The target is the polymerase beta nucleotidyltransferase domain-containing protein from Candidatus Aerophobetes, or possibly one domain of it: MERPSLNIYDREKRQSRMPIRKELKRYDLQFVREKLSPFFTKSRVILAYLFGSQVKGEIGPMSDIDIAVLWNKDEKEKLKKSLLLQSQIKERLCAEYIEVGSLNDQTLSFCYNVIKDGICIFGKEKDRVEYETSILNEYLDFSYLAEEYNRAFSQAIRKEK

The starting design was an 85-residue minibinder: GKDDVLFVLRLLKDAKEYKEEAFKVLQRFIEFEFKKGGFTKKDFKEVLKKLPEKDRKKLLKIFKDLQKKGVKFSPPVQIFFDLLQ

Folding the sequences together gives this model.
Amino acid sequence: MERPSLNIYDREKRQSRMPIRKELKRYDLQFVREKLSPFFTKSRVILAYLFGSQVKGEIGPMSDIDIAVLWNKDEKEKLKKSLLLQSQIKERLCAEYIEVGSLNDQTLSFCYNVIKDGICIFGKEKDRVEYETSILNEYLDFSYLAEEYNRAFSQAIRKEK
Amino acid sequence: GKDDVLFVLRLLKDAKEYKEEAFKVLQRFIEFEFKKGGFTKKDFKEVLKKLPEKDRKKLLKIFKDLQKKGVKFSPPVQIFFDLLQ
């Protein structure tokens, strides 16, 4: 039985015939959004971000495509589902250097960098604004505490002079 | 710093139905940067310089609409709004 895998195989062959930088540019945002949205919808991902070297334009032969996904807080197997999604996306894009990670299990610093420097490729505006403002508020809460500590330390030093 | 304020401005600019939520966070960020003492009118001007004219016009309209709705701007946010105009 003939399989219609020519689209994926032909695309990969054409990309490998071009300079690596041109091949990586063929994964534009519109293509990523259109091809990946069904997987995010079916898996019930709330938000997905593209981040890492591909977003910053630091392109090399082994550049990773990094995807961070936000799961519902009720989701109990976030890691397992993220790895499954990673496998599905690798197959769909015929690409080796794709990593999918869960935002739910990352540090505040990591999540902040993803929302700030990354590109949201899936999700509703309500969910994005709620998540990003939550992360920003947590970042500010920490920043206020750190600044208050620094101010108290500086005042103690001045009093000793 | 300036990049954090710029990011929150882009969040506000792109918000459609949730502008007040984004603005509350922007106001907190601007207040924090101003309070810690390293952020001045010059820094606000540099942030505005990094914004395309189209985005500055859109943000100006958003600020005016929020003000008409009765949203109060803290002093450092008012300074930024004055520079935006």
């Amino acid at each position: 039985m003939e399989r219609p895998s020519l689209n994926i195989y032909d695309r990969e062959k054409r990309q490998s015939r071009m300079p690596i930088r041109k091949e990586l540019k063929r994964y534009d945002l519109q293509f990523v959004r259109e091809k990946l949205s069904p997987f995010f919808t079916k898996s019930r991902v709330i938000l997905a971000y593209l981040f890492g070297s591909q977003v910053k334009g630091e392109i090399g032969p082994m550049s990773d495509i990094d995807i961070a996904v936000l799961w519902n807080k009720d989701e109990k197997e976030k890691l397992k589902k993220s790895l499954l999604l990673q496998s599905q996306i690798k197959e769909r894009l015929c690409a080796e250097y794709i990593e999918v990670g869960s935002l739910n299990d990352q540090t505040l610093s990591f999540c902040y960098n993803v929302i700030k420097d990354g590109i949201c490729i899936f999700g509703k505006e309500k969910d994005r604004v709620e998540y990003e403002t939550s992360i920003l508020n947590e970042y500010l809460d920490f920043s206020y505490l750190a600044e208050e500590y620094n101010r108290a330390f500086s005042q103690a030093i001045r009093k000793e002079k | 710093g300036k990049d954090d304020v710029l990011f929150v401005l882009r969040l506000l600019k792109d918000a459609k139905e949730y502008k007040e939520e984004a603005f509350k966070v922007l106001q907190r960020f601007i207040e924090f940067e101003f309070k810690k003492g390293g952020f001045t009118k010059k820094d606000f001007k540099e942030v505005l310089k990094k914004l395309p004219e189209k985005d500055r016009k859109k943000l100006l309209k958003i600020f005016k609409d929020l003000q008409k709705k009765g949203v109060k701007f803290s002093p450092p946010v008012q300074i930024f709004f004055d520079l935006l105009q």

The site was a largely helical surface running from target Y112 to R151, so every residue numbered above 100 here is the target's and the rest are the binder's. On the binder's first helix, D4 formed a hydrogen bond with Y112 and a salt bridge with K116, while F7 lay against I115, K116 and L136. The following loop met E125, K126 and V129. The second helix ran from T133 to E147, with R28 bonding to N137 and D141. All structures and outcomes here were computed, and none was tested by experiment.

With the first substitution, K50N, the predicted complex appeared as stable as the starting one. Position 50 lies on the third helix, where neither lysine nor asparagine kept in contact with the target. The starting design was retained.

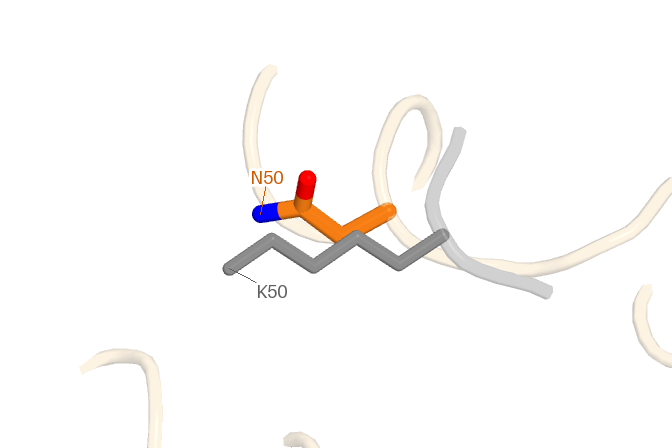
K50N is shown with the old side chain gray and the new one orange; target residues, blue in other close-ups, are too distant to be drawn. The close-ups each come from a single predicted structure, whose polar contacts are dashed; some don't hold up in repeat predictions, and the text doesn't count them.

D4N+A15K+K16Y+R28K was a probable severe impairment to predicted binding. The variant could not be placed reliably on the target, so its contacts are unknown. Asparagine removed the charge that had paired with K116, and lysine offers fewer hydrogen-bonding options than arginine for bridging N137 and D141. Either may have mattered, but neither was isolated.

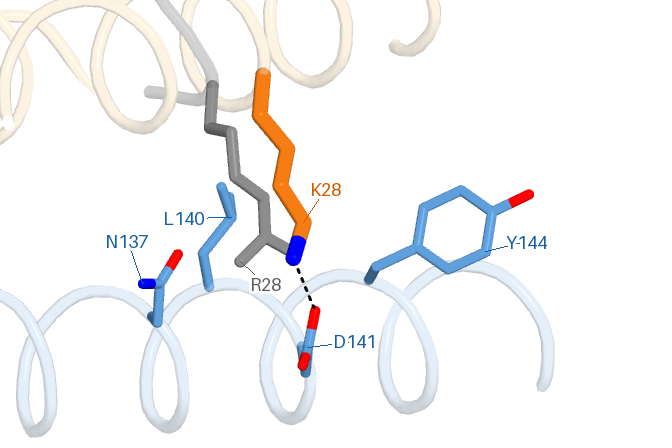
R28K is shown with target N137, L140, D141 and Y144.

K36Q was a predicted gain for binding. On the second helix, lysine had rested against E147, whereas glutamine lay against Y144. A neutral amide may suit that aromatic neighbor, although the contacts do not explain why giving up a positive charge near a glutamate should help. This variant became the best design so far.

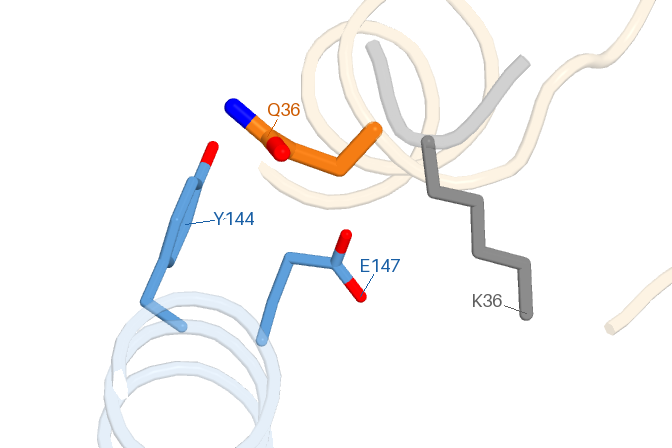
K36Q is shown with target Y144 and E147.

Carrying L6Y+D14T+K16G+F29I, the modelled complex appeared more stable than the best design so far. D14 had only grazed R128, but T14 hydrogen-bonded to it through both backbone and side chain. The unchanged R10 gained hydrogen bonds to the backbone of I115 and K116, and L11 reached V129. Meanwhile, G16 gave up the backbone bond to E125, I29 kept L140 but lost L136 and Y139, and position 6 stayed off the interface. Better seating of the first helix may have outweighed the losses, though no single substitution can take the credit. All four were carried forward with K36Q.

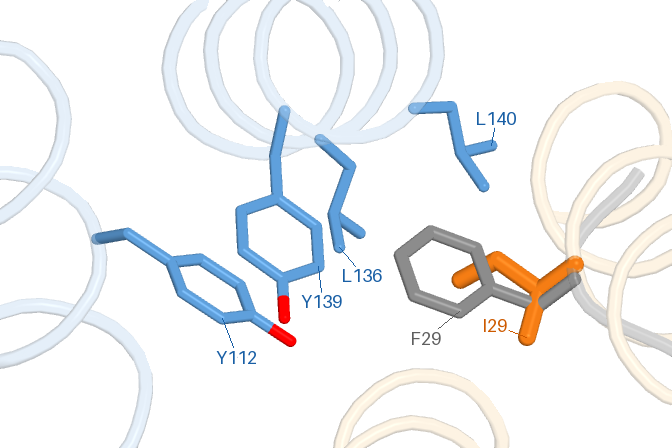
F29I is shown with target Y112, L136, Y139 and L140.

For D4Y+R10Y+Y18M+F32I, the prediction was a large impairment. D4 had by now been hydrogen-bonding to Y112 and Y139; Y4 lay against both and L140, and bonded to S143. M18 exchanged contact with E125 for E130. However, Y10 lost the arginine's bonds to the target backbone, I32 left the patch that phenylalanine had covered (L140, S143, Y144 and E147), and the binder shifted. New contacts in one place apparently could not offset losses along both helices.

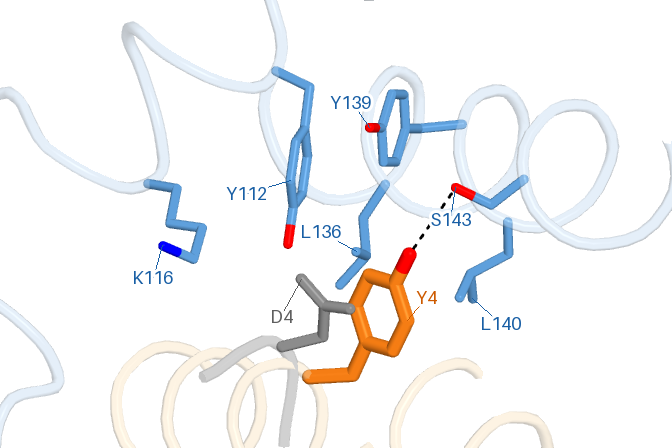
D4Y is shown with target Y112, K116, L136, Y139, L140 and S143.

E21Q was predicted to be binding-neutral. On the second helix, E21 sat close to the like-charged E130. Glutamine removed that pairing while keeping the hydrogen bond to T133, but also lost the packing against E130. Any repulsion there seems to have cost little, and E21 was retained.

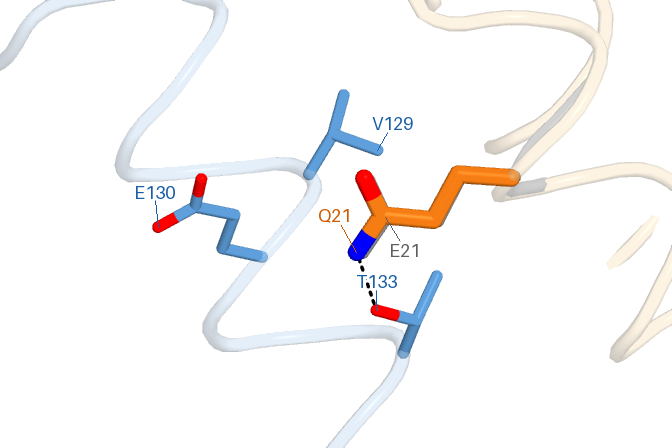
E21Q is shown with target V129, E130 and T133.

With F7Y, the computed complex looked as stable as the best design so far. The ring still lay among Y112, I115, K116 and L136, and tyrosine added a hydrogen bond to E132, while L11 lost V129. Polar groups must shed water to pair up, which may be why the new bond brought no net benefit. F7 was kept.

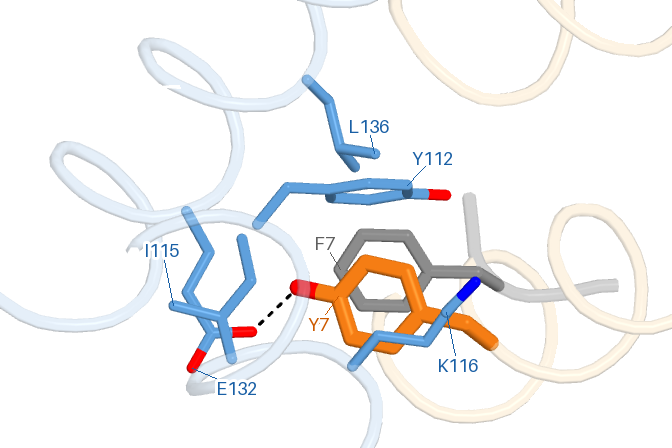
F7Y is shown with target Y112, I115, K116, E132 and L136.

Y18S came out of the prediction as a probable wash. This loop tyrosine had covered E125, K126 and V129, whereas serine reached only V129, and E21 no longer sat against E130. The ring's broad contact therefore seemed dispensable, though the substitution was not adopted.

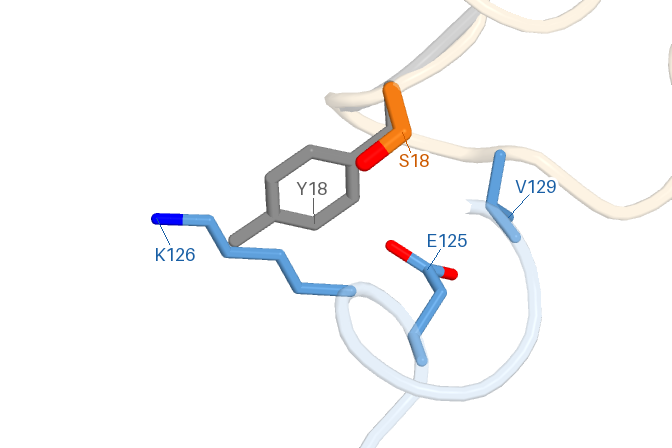
Y18S is shown with target E125, K126 and V129.

E21L was neutral for predicted binding. Leucine touched E130 and T133 without the like charge, but lost the T133 hydrogen bond and the contact with V129, which A15 picked up. Together with E21Q, this suggested a tolerant position, and the best design so far was unchanged.

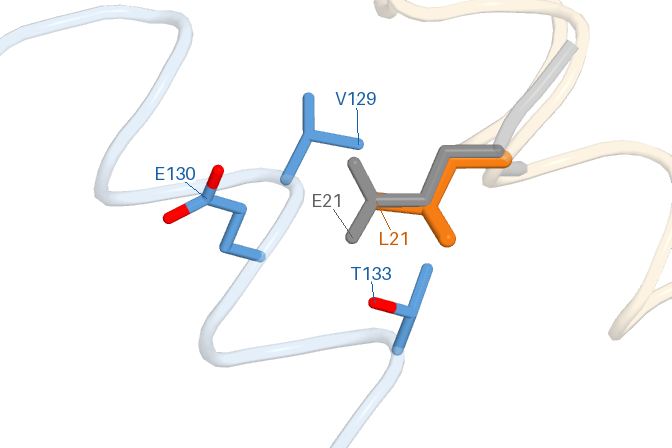
E21L is shown with target V129, E130 and T133.

Carrying D3H+R10K+L11N+A15L, the modelled complex appeared far less stable than the best design so far, and no trustworthy arrangement emerged. D3 and A15 had been peripheral, but R10 had bonded to the target backbone and L11 had rested on V129 and E132. Lysine may not reproduce those bonds, and asparagine is a poor stand-in for a nonpolar side chain, though the effects cannot be separated.

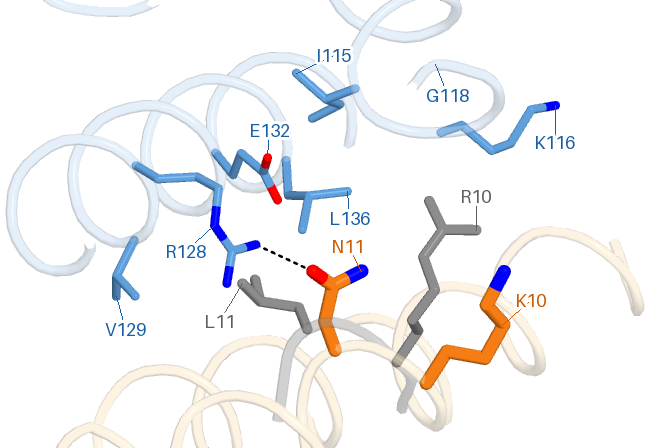
L11N and R10K are shown with target I115, K116, G118, R128, V129, E132 and L136.

D3N+L11S+V25I+F32Y was a probable major impairment to computed binding. Its placement was too uncertain for contacts to explain the result. Serine again removed nonpolar bulk at position 11, a plausible cause. Still, the slightly larger I25 could have crowded T133 and L136, or the hydroxyl of Y32 could have fitted poorly near Y144.

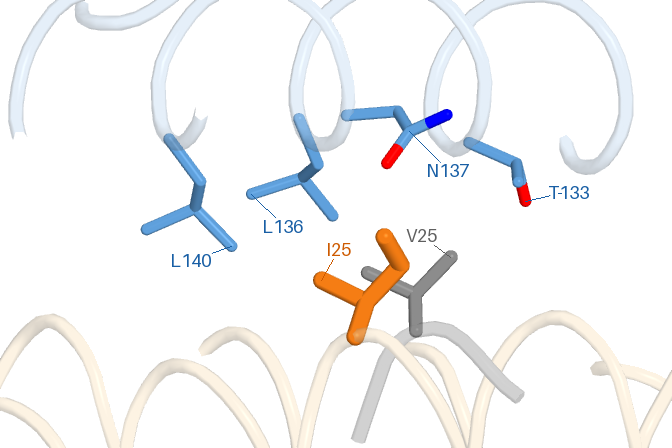
V25I is shown with target T133, L136, N137 and L140.

R28T was a large loss for predicted binding. From the second helix, arginine had stretched across L140 to form a hydrogen bond with N137 and a salt bridge with D141. The short, neutral threonine kept only L140. In addition, F32 lost L140 and D4 lost Y139. Because this substitution came alone, the loss belongs to position 28, where arginine's reach and charge probably help hold other contacts in place.

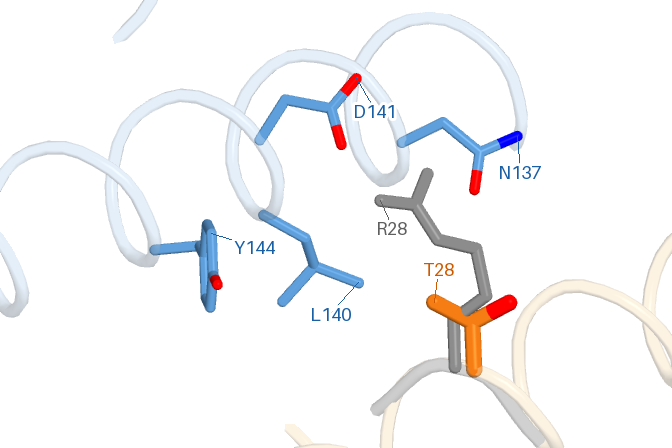
R28T is shown with target N137, L140, D141 and Y144.

With F7R+E17M+E21M+F32L, the predicted complex looked much less stable than the best design so far. R7 retained only K116, L32 retained only Y144, and the bonds from D4 to Y139 and R10 to I115 disappeared. M17 preserved the backbone bond to E125, and M21 kept its packing without the T133 hydrogen bond. Losing the two aromatic rings is the likeliest explanation, and a few contacts gained elsewhere did not compensate.

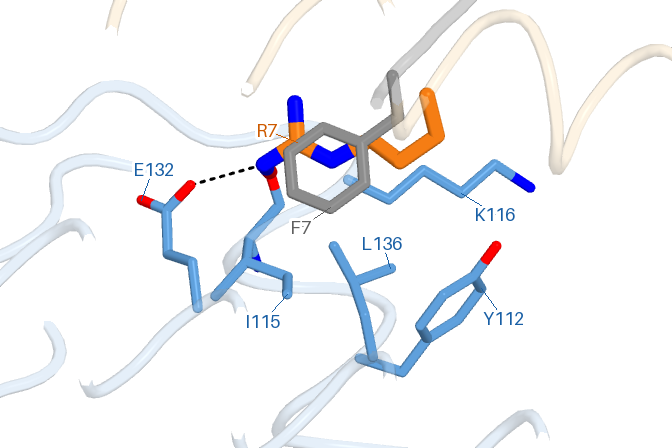
F7R is shown with target Y112, I115, K116, E132 and L136.

For D3Q, the prediction was a probable wash. Aspartate and glutamine alike only brushed K116 from the start of the first helix, so the negative charge appeared to contribute little. D3 stayed.

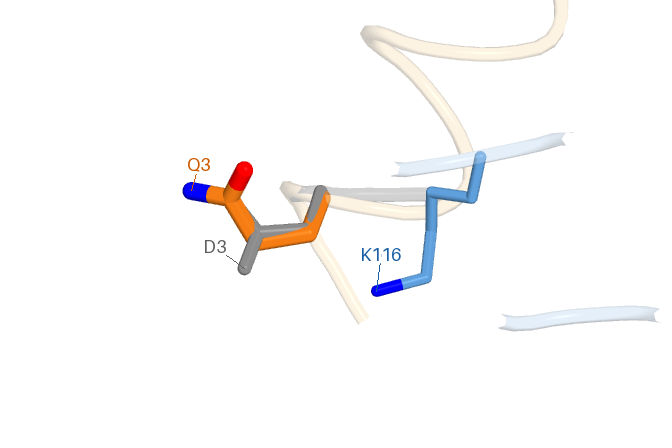
D3Q is shown with target K116.

D4G+V8Y+E17D+V25A was a heavy loss for modelled binding. Glycine gave up the hydrogen bonds to Y112 and Y139, and it also tends to destabilize helices. V25 had sat against T133 and L136, but alanine scarcely reached T133, and E21 lost its hold on that residue too. Y8 gained packing against L136, while D17 kept the backbone bond to E125. The truncations at positions 4 and 25 are plausible causes, although neither was tested alone.

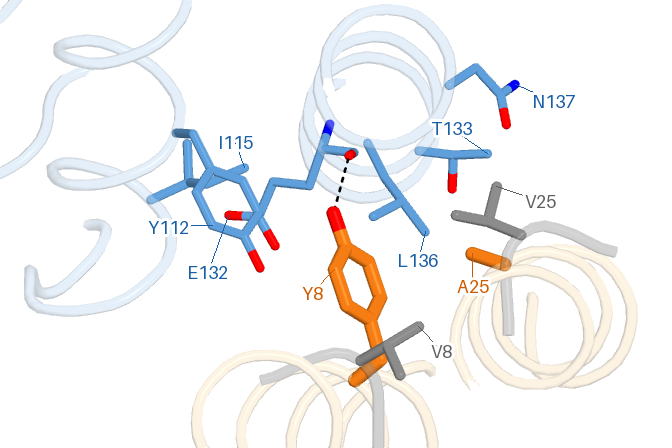
V8Y and V25A are shown with target Y112, I115, E132, T133, L136 and N137.

Carrying F7M+L11A+Y18T+R28A, the computed complex appeared far less stable than the best design so far, with no dependable binding position. Given R28T, removing the arginine that bonded to N137 and D141 might have been enough. Losing the F7 ring and shortening L11 may have added to the damage, whereas position 18 had already tolerated a small polar residue.

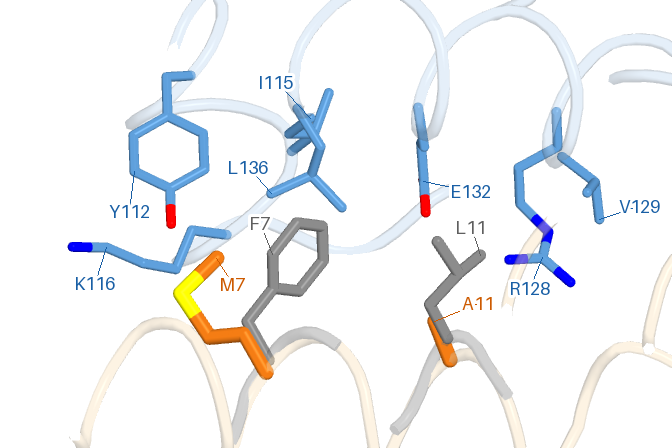
F7M and L11A, with the variant laid onto the earlier design's pose, are shown with target Y112, I115, K116, R128, V129, E132 and L136.

The best design overall carried L6Y+D14T+K16G+F29I+K36Q and was predicted to bind better than the start, with a confidently modelled interface: GKDDVYFVLRLLKTAGEYKEEAFKVLQRIIEFEFKQGGFTKKDFKEVLKKLPEKDRKKLLKIFKDLQKKGVKFSPPVQIFFDLLQ

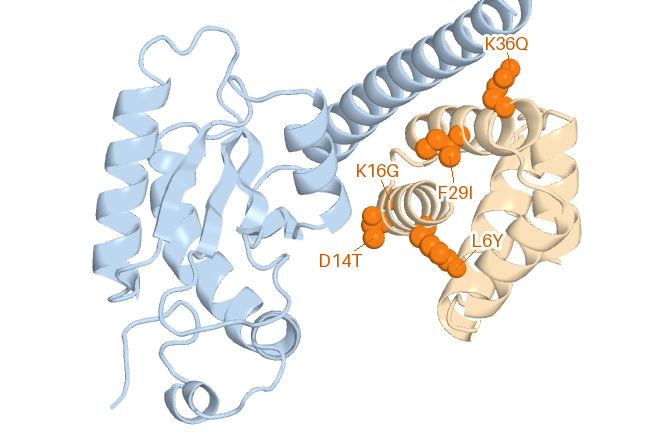
The whole final complex is shown with the target pale blue, the binder pale orange and the side chains that differ from the start as orange spheres.

Against this target, the predictions favor two helices that combine nonpolar packing around I115, V129, L136 and L140 with well-placed polar bonds. The best-supported choices, each tested by a single substitution, are arginine at 28 to reach N137 and D141, and glutamine over lysine at 36, which lay against Y144 and in the final design also bonded to R151.

With less certainty, since the evidence came from combined substitutions, the predictions favor aromatic rings at 7 (phenylalanine or tyrosine) and 32 (phenylalanine), leucine at 11 and valine at 25. They also favor hydrogen bonds from D4 to Y112 and Y139, from R10 to the target backbone, and from T14 to R128. Positions 3, 18, 21 and 50 tolerated the single substitutions tried, without benefit. The changes to avoid, on these predictions, are replacing R28, making position 11 small or polar, and stripping the rings from positions 7 and 32.